The target was an Imm45 family immunity protein from bacteria.

Target sequence: MTANNELVYKSNLKHTLGGDGNRRNAGIEPKDSLKLLIMKLIDHIEKYISRGTVFRLPATWPYEEQVDFMVFETQDDERPYGLIVSSGYKAGLILVKLPAECSLIETRGLSTQWIIDNWAKWIYPECDVSDVYVLERYIATPVD

Starting antibody Fv, with VH and VL each numbered sequentially: VH: DVQLQESGPSLVKPSQTLSLTCSVTGDFNIYAPYSWIRKFPGNRLEYMGYVDYEGDADYNPSLKSRISITRDTSKNQYYLDLNSVTTEDTATYYCANHFLRYWGQGTLVTVSA VL: DIVLTQSPATLSVTPGNSVSLSCRASQSVSKRLHWYQQKSHESPRLLIKYASKLASGIPSRFRGRGRGTRFRLSINSVETEDFGMYFCQQSSKSPLTFGGGTKLEIK

The two are predicted to dock like this:
């Protein structure tokens, strides 16, 4: 696989922005729109992360050069949230189910600070947490 | 802390099956895949393969006809079977987690008549 | 298979001096190259991940650099606990492969 993260980002961005023909500022470049859609996890200002949120990050084998992990809810109070691989050959495999401390009690979501502080121990130590990007949700690519 | 321990026979006769167990204890992720690596005399390391939490394995093609890596989730154990061994399979065998960050202490297996 | 060639095979150094170890890949591995240390009677220990990123708990005297096919591990001011074997390992393509190792020994 020789394609890098930029191709996937640009494809998703073009799809989102170009579909309706809605007029935006003519001066918006694709790279500026890409920044508006994707933010680093360490710059995430909300104190919670909702189910369906996607972490996008550089990876190594057995993943491709980039991998997505999607947040999902479990039915287990001891492990209320997990991450599932949501891209590439390994898509559909559970990465981890997280301990109860991962939850923000007041908002019913993952604690952003807990995820940042525990990334290396619980999630994916091959990637520094500072290289992780957050997408609010997966945006479907039209088939036509 | 995650701890890995290899166990099994230290001597195996040629043409037999080498069978090793990796026992994993501590605060570990049951969804993580685990790998087997061996170190030959002369310090050459060879990645043998891994098994994921669903029991699906991926093997080094050089071993694919002889190797089986499996797991027992209820025992938190991972197994290596290497069939039809020869003296060239004499090595120290390690189990490790997916990204080779945590390794067991290794166990020397000698293949000798 | 991607072949990793390490040089030199043996490197003798007086503690306090600095050294550099080389790893060359037979084809590009981008930055998916990692360095391990193995001391006598111990298991391998991850030092550097992704060519240049220091693994947790590793002293800052260890530094990695490189991209593509050429990589180096540097140790500034070698300490007595640094003697042992050093291996590079690629994770760009299956099967994962290791270099032949460099033995760091006291001069």
């Amino acid at each position: 696989m020789t394609a890098n993260n930029e191709l996937v980002y640009k494809s998703n961005l073009k799809h989102t922005l170009g579909g309706d023909g809605n007029r935006r500022n003519a001066g918006i470049e694709p790279k500026d729109s890409l920044k508006l859609l994707i933010m680093k996890l360490i710059d995430h200002i909300e104190k919670y992360i909702s189910r369906g949120t996607v972490f996008r990050l550089p990876a190594t084998w057995p993943y491709e050069e980039q991998v997505d992990f999607m947040v999902f809810e479990t039915q287990d109070d001891e492990r209320p949230y997990g991450l599932i691989v949501s891209s590439g050959y390994k898509a559909g495999l559970i990465l981890v189910k997280l301990p109860a401390e991962c939850s923000l009690i007041e908002t019913r979501g993952l604690s952003t600070q807990w995820i940042i502080d525990n990334w290396a121990k619980w999630i994916y130590p091959e990637c520094d947490v500072s290289d992780v990007y957050v997408l609010e949700r997966y945006i479907a690519t039209p088939v036509d | 802390d995650v701890q890995l321990q290899e166990s099994g026979p230290s001597l195996v006769k040629p043409s037999q099956t080498l069978s090793l167990t990796c026992s994993v204890t501590g605060d570990f992720n049951i969804y993580a895949p685990y790998s087997w690596i061996r170190k030959f005399p002369g310090n050459r390391l060879e990645y043998m393969g891994y098994v994921d939490y669903e029991g699906d394995a991926d093997y080094n093609p050089s071993l694919k006809s002889r190797i089986s890596i499996t797991r027992d989730t209820s025992k938190n154990q991972y197994y290596l079977d290497l069939n039809s061994v020869t003296t060239e399979d004499t090595a120290t065998y390690y189990c490790a987690n997916h990204f080779l960050r945590y390794w067991g202490q290794g166990t020397l297996v000698t293949v000798s008549a | 298979d991607i072949v990793l060639t390490q040089s030199p095979a043996t490197l003798s150094v007086t503690p306090g001096n600095s050294v550099s170890l080389s790893c060359r890949a037979s084809q590009s591995v981008s930055k998916r190259l990692h360095w391990y240390q193995q001391k006598s009677h111990e298991s391998p220990r991850l030092l550097i991940k992704y060519a240049s990123k220091l693994a947790s708990g590793i002293p800052s005297r260890f530094r990695g650099r490189g991209r593509g096919t050429r990589f180096r591990l540097s140790i500034n001011s070698v300490e007595t606990e640094d003697f042992g074997m050093y291996f590079c390992q690629q994770s760009s393509k299956s099967p994962l492969t290791f270099g032949g190792g460099t033995k760091l020994e006291i001069k």

All structures, and all gains, losses and neutral effects described here, were computed rather than measured.

## Design 1: VH Y53T

With VH Y53T, the predicted hold of the binder on the target loosened greatly. In the parent, this CDR-H2 tyrosine lay against target L93 and I94 and hydrogen bonded to the I94 backbone. The mutant could not be placed on the target with confidence. Threonine retains a hydroxyl but is much shorter, so it probably could neither cover the hydrophobic pair nor reach the backbone. Tyrosine was retained.

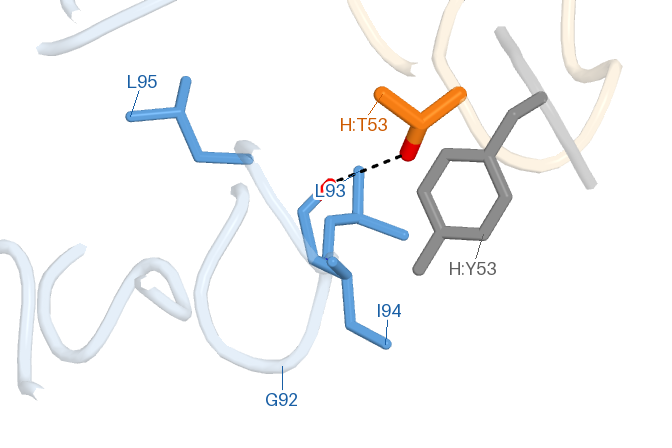
VH Y53T is shown with target G92, L93, I94 and L95, with the old side chain gray, the new one orange and target residues blue. Here and below, any dashes link polar atoms that lie close in one sampled model; some don't hold up in repeat predictions, and the text doesn't count them.

## Design 2: VH H98E

The VH H98E variant showed a large loss of predicted affinity. The CDR-H3 histidine had rested on target P62, whereas glutamate only grazed target E126. Hydrogen bonds from VH R101 to the target P125 backbone and from the VL S91 backbone to target T60 also disappeared. New contacts, VH F99 with target P62 and VL K49 with target E126, did not compensate. Exchanging a ring for a negative charge near an acidic residue was the likely cost, and the mutation was discarded.

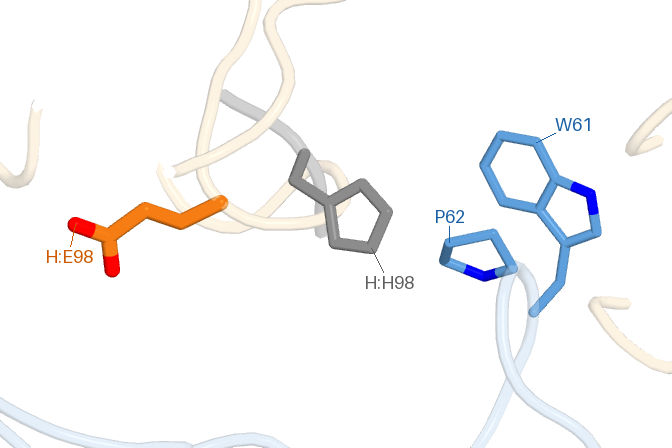
VH H98E is shown with target W61 and P62.

## Design 3: VL S91D

Following VL S91D, the complex was predicted to be far less stable. This CDR-L3 serine had hydrogen bonded to target T60 through both side chain and backbone, and its backbone also paired with that of target W61. No reliable binding arrangement emerged for the mutant. A carboxylate is costly to remove from water and may have been poorly tolerated in this close polar network. The parent was kept.

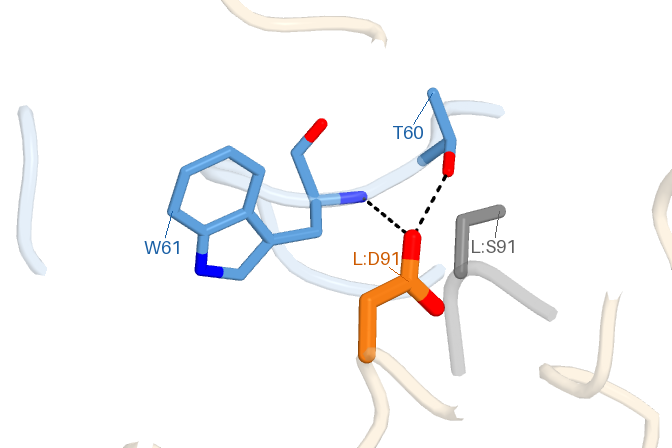
VL S91D is shown with target T60 and W61.

## Design 4: VH Y31K

VH Y31K gave a much worse predicted binder. In CDR-H1, the tyrosine had spread across target I94, V96 and K97 and formed a hydrogen bond with K97. The mutant's position on the target was too uncertain to assign contacts. Lysine lacks a broad aromatic face and would bring a positive charge toward target K97, either of which could explain the decline. The mutation was dropped.

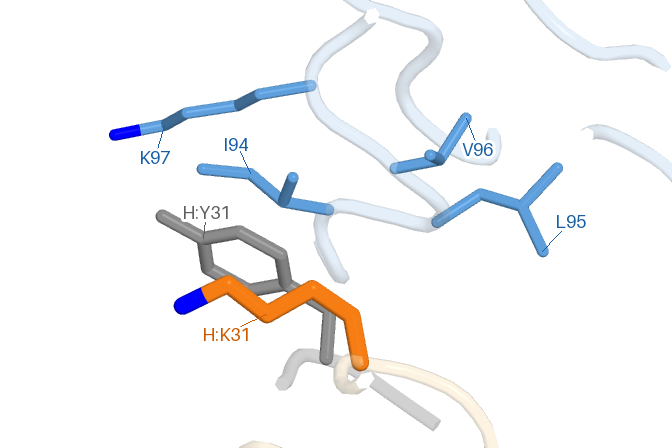
VH Y31K is shown with target I94, L95, V96 and K97.

## Design 5: VL R32N

With VL R32N, the modelled hold on the target tightened. The CDR-L1 arginine had hydrogen bonded to the backbones of target A59 and E65 and leaned on T60 and E65. Asparagine made only glancing contact with target T60, and VH R101 lost its bond to the target P125 backbone. These contacts did not explain the gain, although a shorter, neutral side chain may cost less to immobilize and desolvate. This design became the parent.

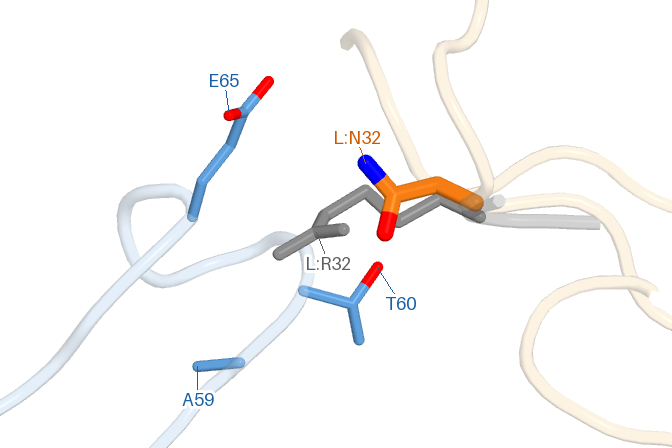
VL R32N is shown with target A59, T60 and E65.

## Design 6: VH F28P

The VH F28P variant lost predicted affinity. Neither phenylalanine nor proline made persistent contact with the target from this CDR-H1 position, so no direct interaction accounted for the result. Proline restricts the backbone and removes an amide hydrogen, which might have disturbed the loop in this parent. Phenylalanine stayed.

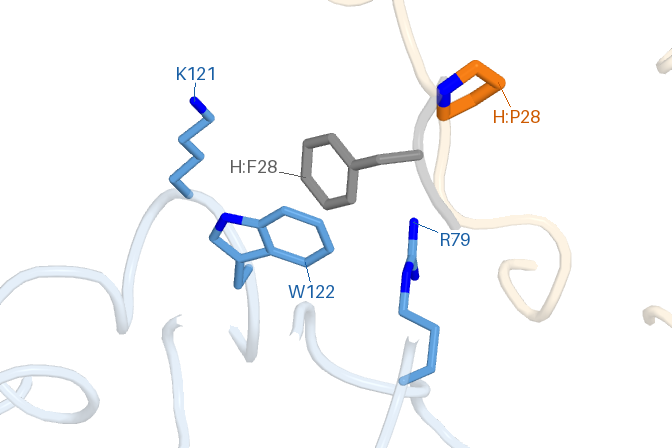
VH F28P is shown with target R79, K121 and W122.

## Design 7: VL S94G

Following VL S94G, the computed complex was more stable. The CDR-L3 serine had sat against target W61, which glycine scarcely reached, while VH F99 gained contact with target T60. Glycine permits backbone conformations that other residues disfavor, and it may have let the neighboring loops settle around target T60 and W61. The mutation was carried forward with VL R32N.

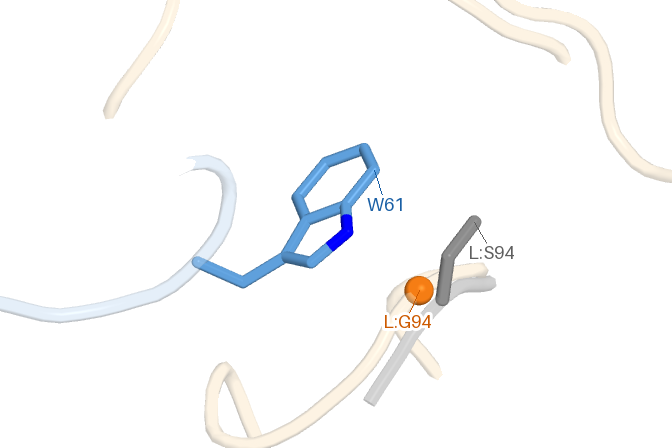
VL S94G is shown with target W61.

## Design 8: VH F28P

VH F28P, made in the new parent, gave a worse predicted binder. Here the phenylalanine lay against target K121 and W122, and proline preserved only the K121 contact. Lost aromatic packing may have contributed, but it could not be the general explanation, because design 6 had suffered with no such contact to lose. The parent was unchanged.

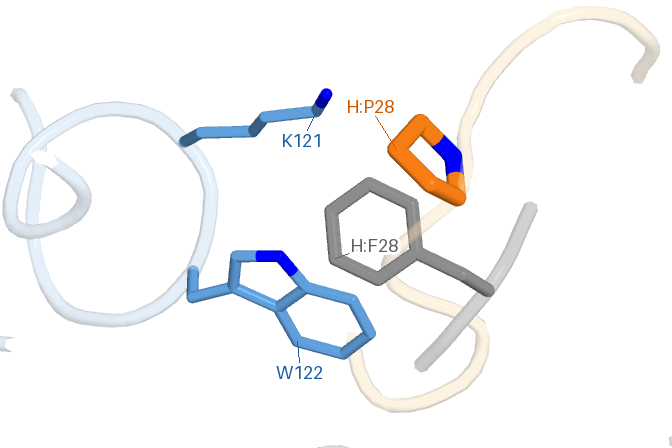
VH F28P is shown with target K121 and W122.

## Design 9: VH H98E

With VH H98E in the current parent, the predicted hold loosened sharply. The histidine's contact with target P62 gave way to a marginal one between glutamate and target P125. Neighboring VH F99 left target T60, Y124 and E126 for W61 and P62. In both glutamate designs, therefore, VH F99 took up the contact with P62 without rescuing predicted binding, suggesting that histidine helped to organize CDR-H3. The mutation was again rejected.

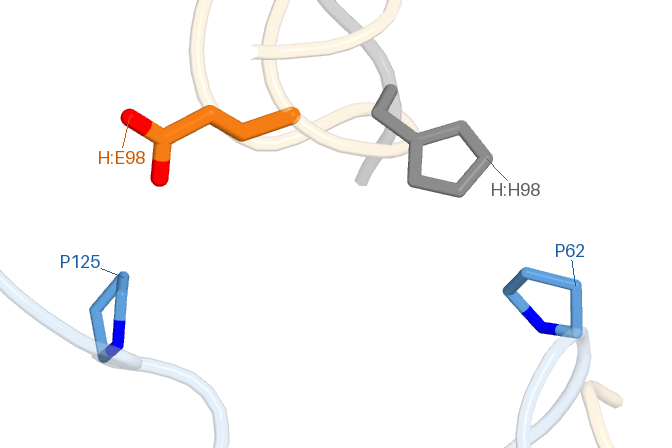
VH H98E is shown with target P62 and P125.

## Design 10: VH E54V

The VH E54V variant gained predicted affinity. At this CDR-H2 position, both glutamate and valine touched target L93, so the partner stayed the same while the chemistry changed. Leucine offers nothing to a carboxylate, and valine probably supplied a better hydrophobic match without the cost of partly burying a charge. VH E54V joined VL R32N and VL S94G in the parent.

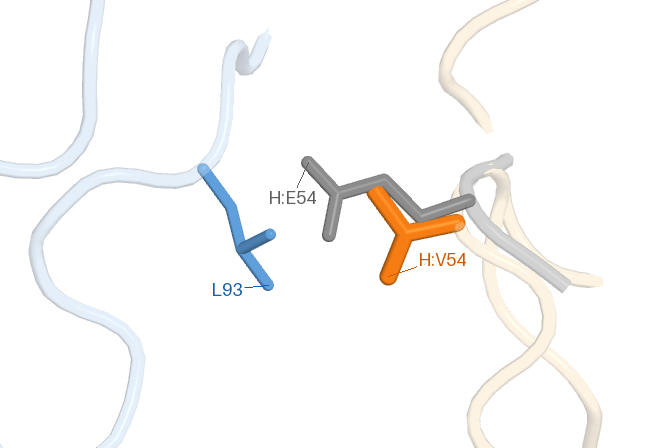
VH E54V is shown with target L93.

## Design 11: VH G55T

Following VH G55T, the modelled complex was less stable. Neither residue engaged the target consistently from this CDR-H2 site, but contacts changed in CDR-H1. VH N29 gave up its hydrogen bond to the target L95 backbone and its contact with V96, instead bonding to the backbones of target K121 and W122 and resting on W122. VH Y31 also lost target I94. A branched residue in place of glycine may have strained one loop and displaced its neighbor. Glycine was retained.

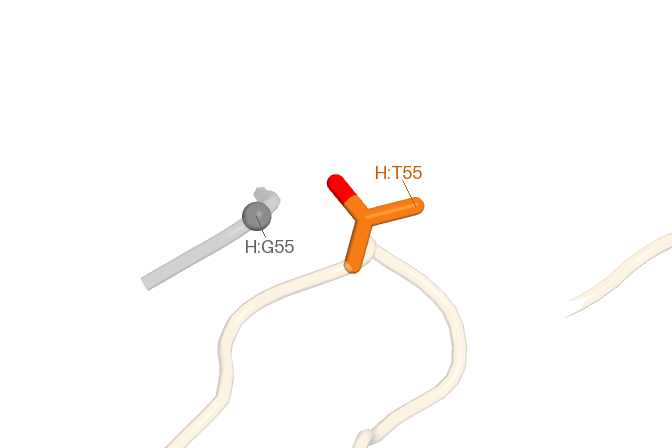
VH G55T is shown, with no target residue near enough to be drawn.

## Design 12: VH F28P

VH F28P, now alongside VH E54V, gave essentially no change in predicted binding. Phenylalanine had contacted target K121 and W122, with its backbone hydrogen bonded to target R79. Proline lost K121 but kept W122 and the backbone bond, which may explain why it was tolerated here. The same mutation could thus have different effects in different parents. It offered no advantage and was not adopted.

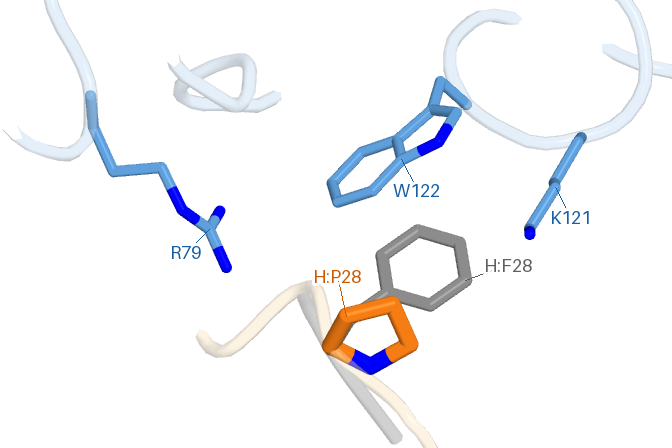
VH F28P is shown with target R79, K121 and W122.

## Design 13: VL Y50H

With VL Y50H, the predicted hold was about the same. The CDR-L2 tyrosine had touched target T60 and E126 and hydrogen bonded to E126. Histidine kept the E126 interactions and added a bond to its backbone, but lost T60. Elsewhere, VH F99 exchanged target T60 for P125, VL N32 traded its hydrogen bond with T60 for simple packing, and the VL S91 backbone lost its bond to T60. Gains near target E126 apparently balanced losses at T60, and the parent was kept.

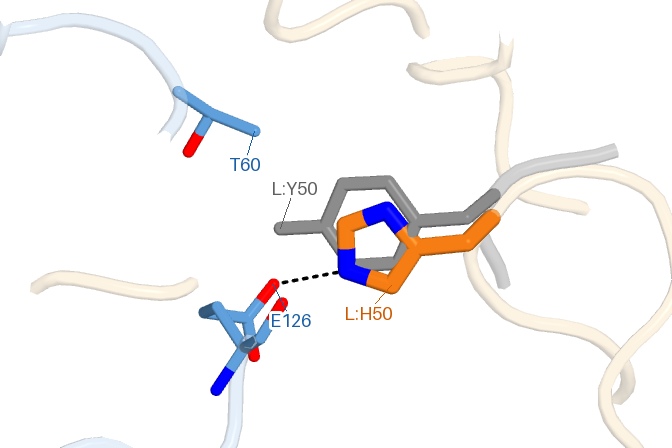
VL Y50H is shown with target T60 and E126.

## Design 14: VH R101L

The VH R101L variant showed a loss of predicted affinity. The CDR-H3 arginine had only brushed target E126, and leucine made no lasting contact. Nevertheless, the binder shifted on the target, and T60 of the target lost both its packing with VH F99 and its hydrogen bond with VL N32. A positive charge near the acidic target loop may have helped to orient the binder even without a salt bridge. Arginine stayed.

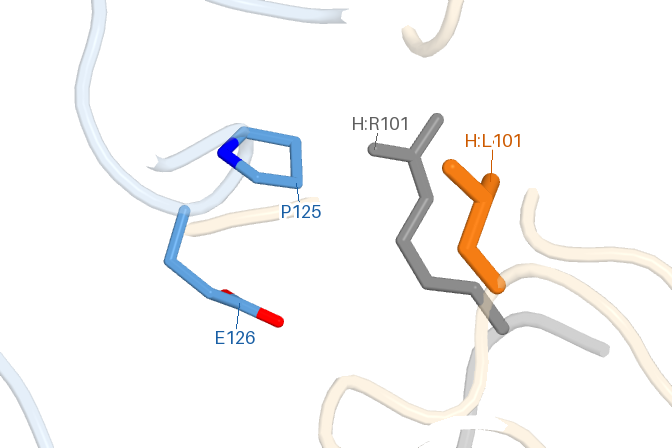
VH R101L is shown with target P125 and E126.

## Design 15: VL S91K

Following VL S91K, the complex was predicted to be about equally stable. Lysine preserved the packing against target T60 and the backbone pairing with W61, but replaced serine's hydrogen bonds to T60 with a salt bridge to target E126. VH D58 gained contact with target W61, VH F99 moved from target T60 to P125, and VH R101 bonded to the P125 backbone. Meanwhile, VL N32 and VL Y50 lost their hydrogen bonds to target T60 and E126, respectively.

Tolerance of lysine suggested that aspartate had failed in design 3 through charge more than size, although the parents differed. The mutation was not carried forward.

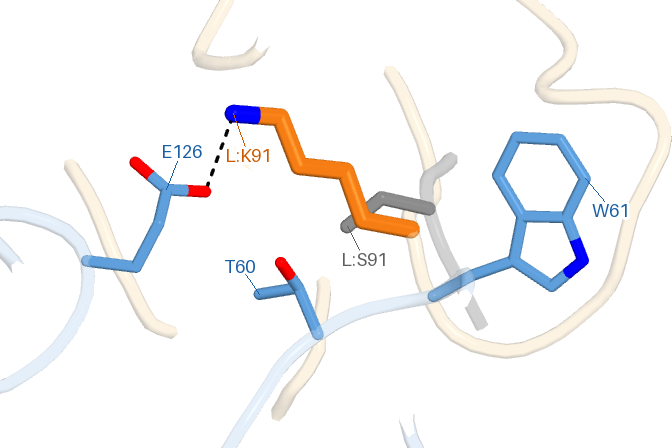
VL S91K is shown with target T60, W61 and E126.

## Design 16: VL A51D

VL A51D gave no appreciable change in predicted binding. Neither alanine nor aspartate held a contact with the target from this CDR-L2 position. Unlike the acids introduced at VH 98 and VL 91, this one probably lay too far from the target to matter. The parent was retained.

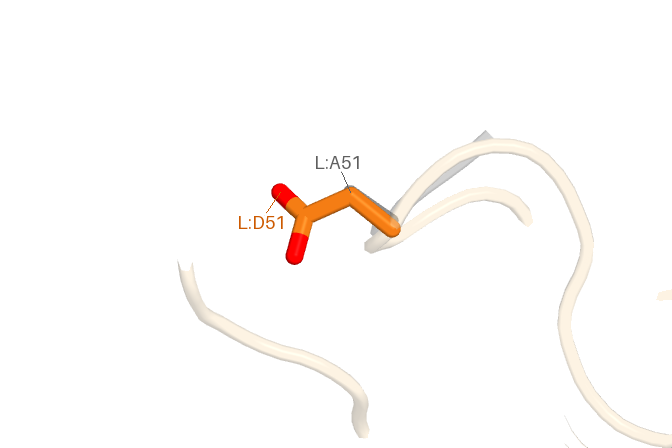
VL A51D is shown, with no target residue near enough to be drawn.

## The resulting design

The best design combined VH E54V, VL R32N and VL S94G. It was predicted to bind far better than the starting Fv, and its interface was modelled with confidence.

Final sequence: VH: DVQLQESGPSLVKPSQTLSLTCSVTGDFNIYAPYSWIRKFPGNRLEYMGYVDYVGDADYNPSLKSRISITRDTSKNQYYLDLNSVTTEDTATYYCANHFLRYWGQGTLVTVSA VL: DIVLTQSPATLSVTPGNSVSLSCRASQSVSKNLHWYQQKSHESPRLLIKYASKLASGIPSRFRGRGRGTRFRLSINSVETEDFGMYFCQQSSKGPLTFGGGTKLEIK

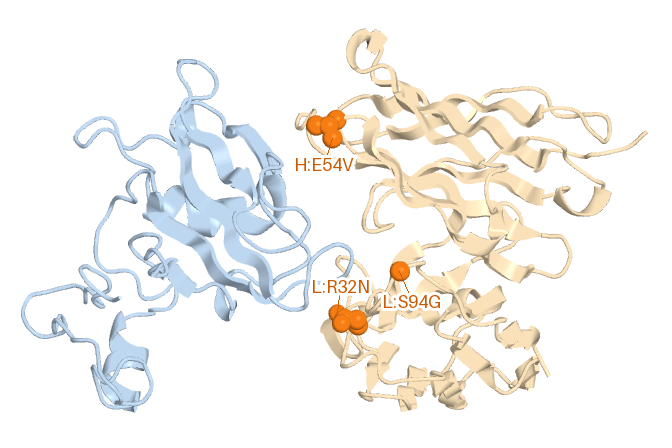
The whole final complex is shown with the target pale blue, the binder pale orange and the side chains that differ from the start as orange spheres.

The predictions favored aromatic and hydrophobic side chains against target L93 to K97: tyrosines at VH 31 and VH 53, which combined packing with hydrogen bonding, and valine at VH 54. Around target T60 to P62, they favored histidine at VH 98, the short, neutral asparagine at VL 32 and glycine at VL 94, with either serine or lysine at VL 91. VH N29, Y47, Y50 and F99, and VL K53 and L96, also carried the interface, but were never varied.

Near target E126, the predictions accepted tyrosine or histidine at VL 50 and preferred arginine to leucine at VH 101. They weighed most strongly against acidic residues at VH 98 and VL 91, lysine at VH 31 and threonine at VH 53. They also favored keeping glycine at VH 55 and phenylalanine at VH 28, where proline was at best neutral.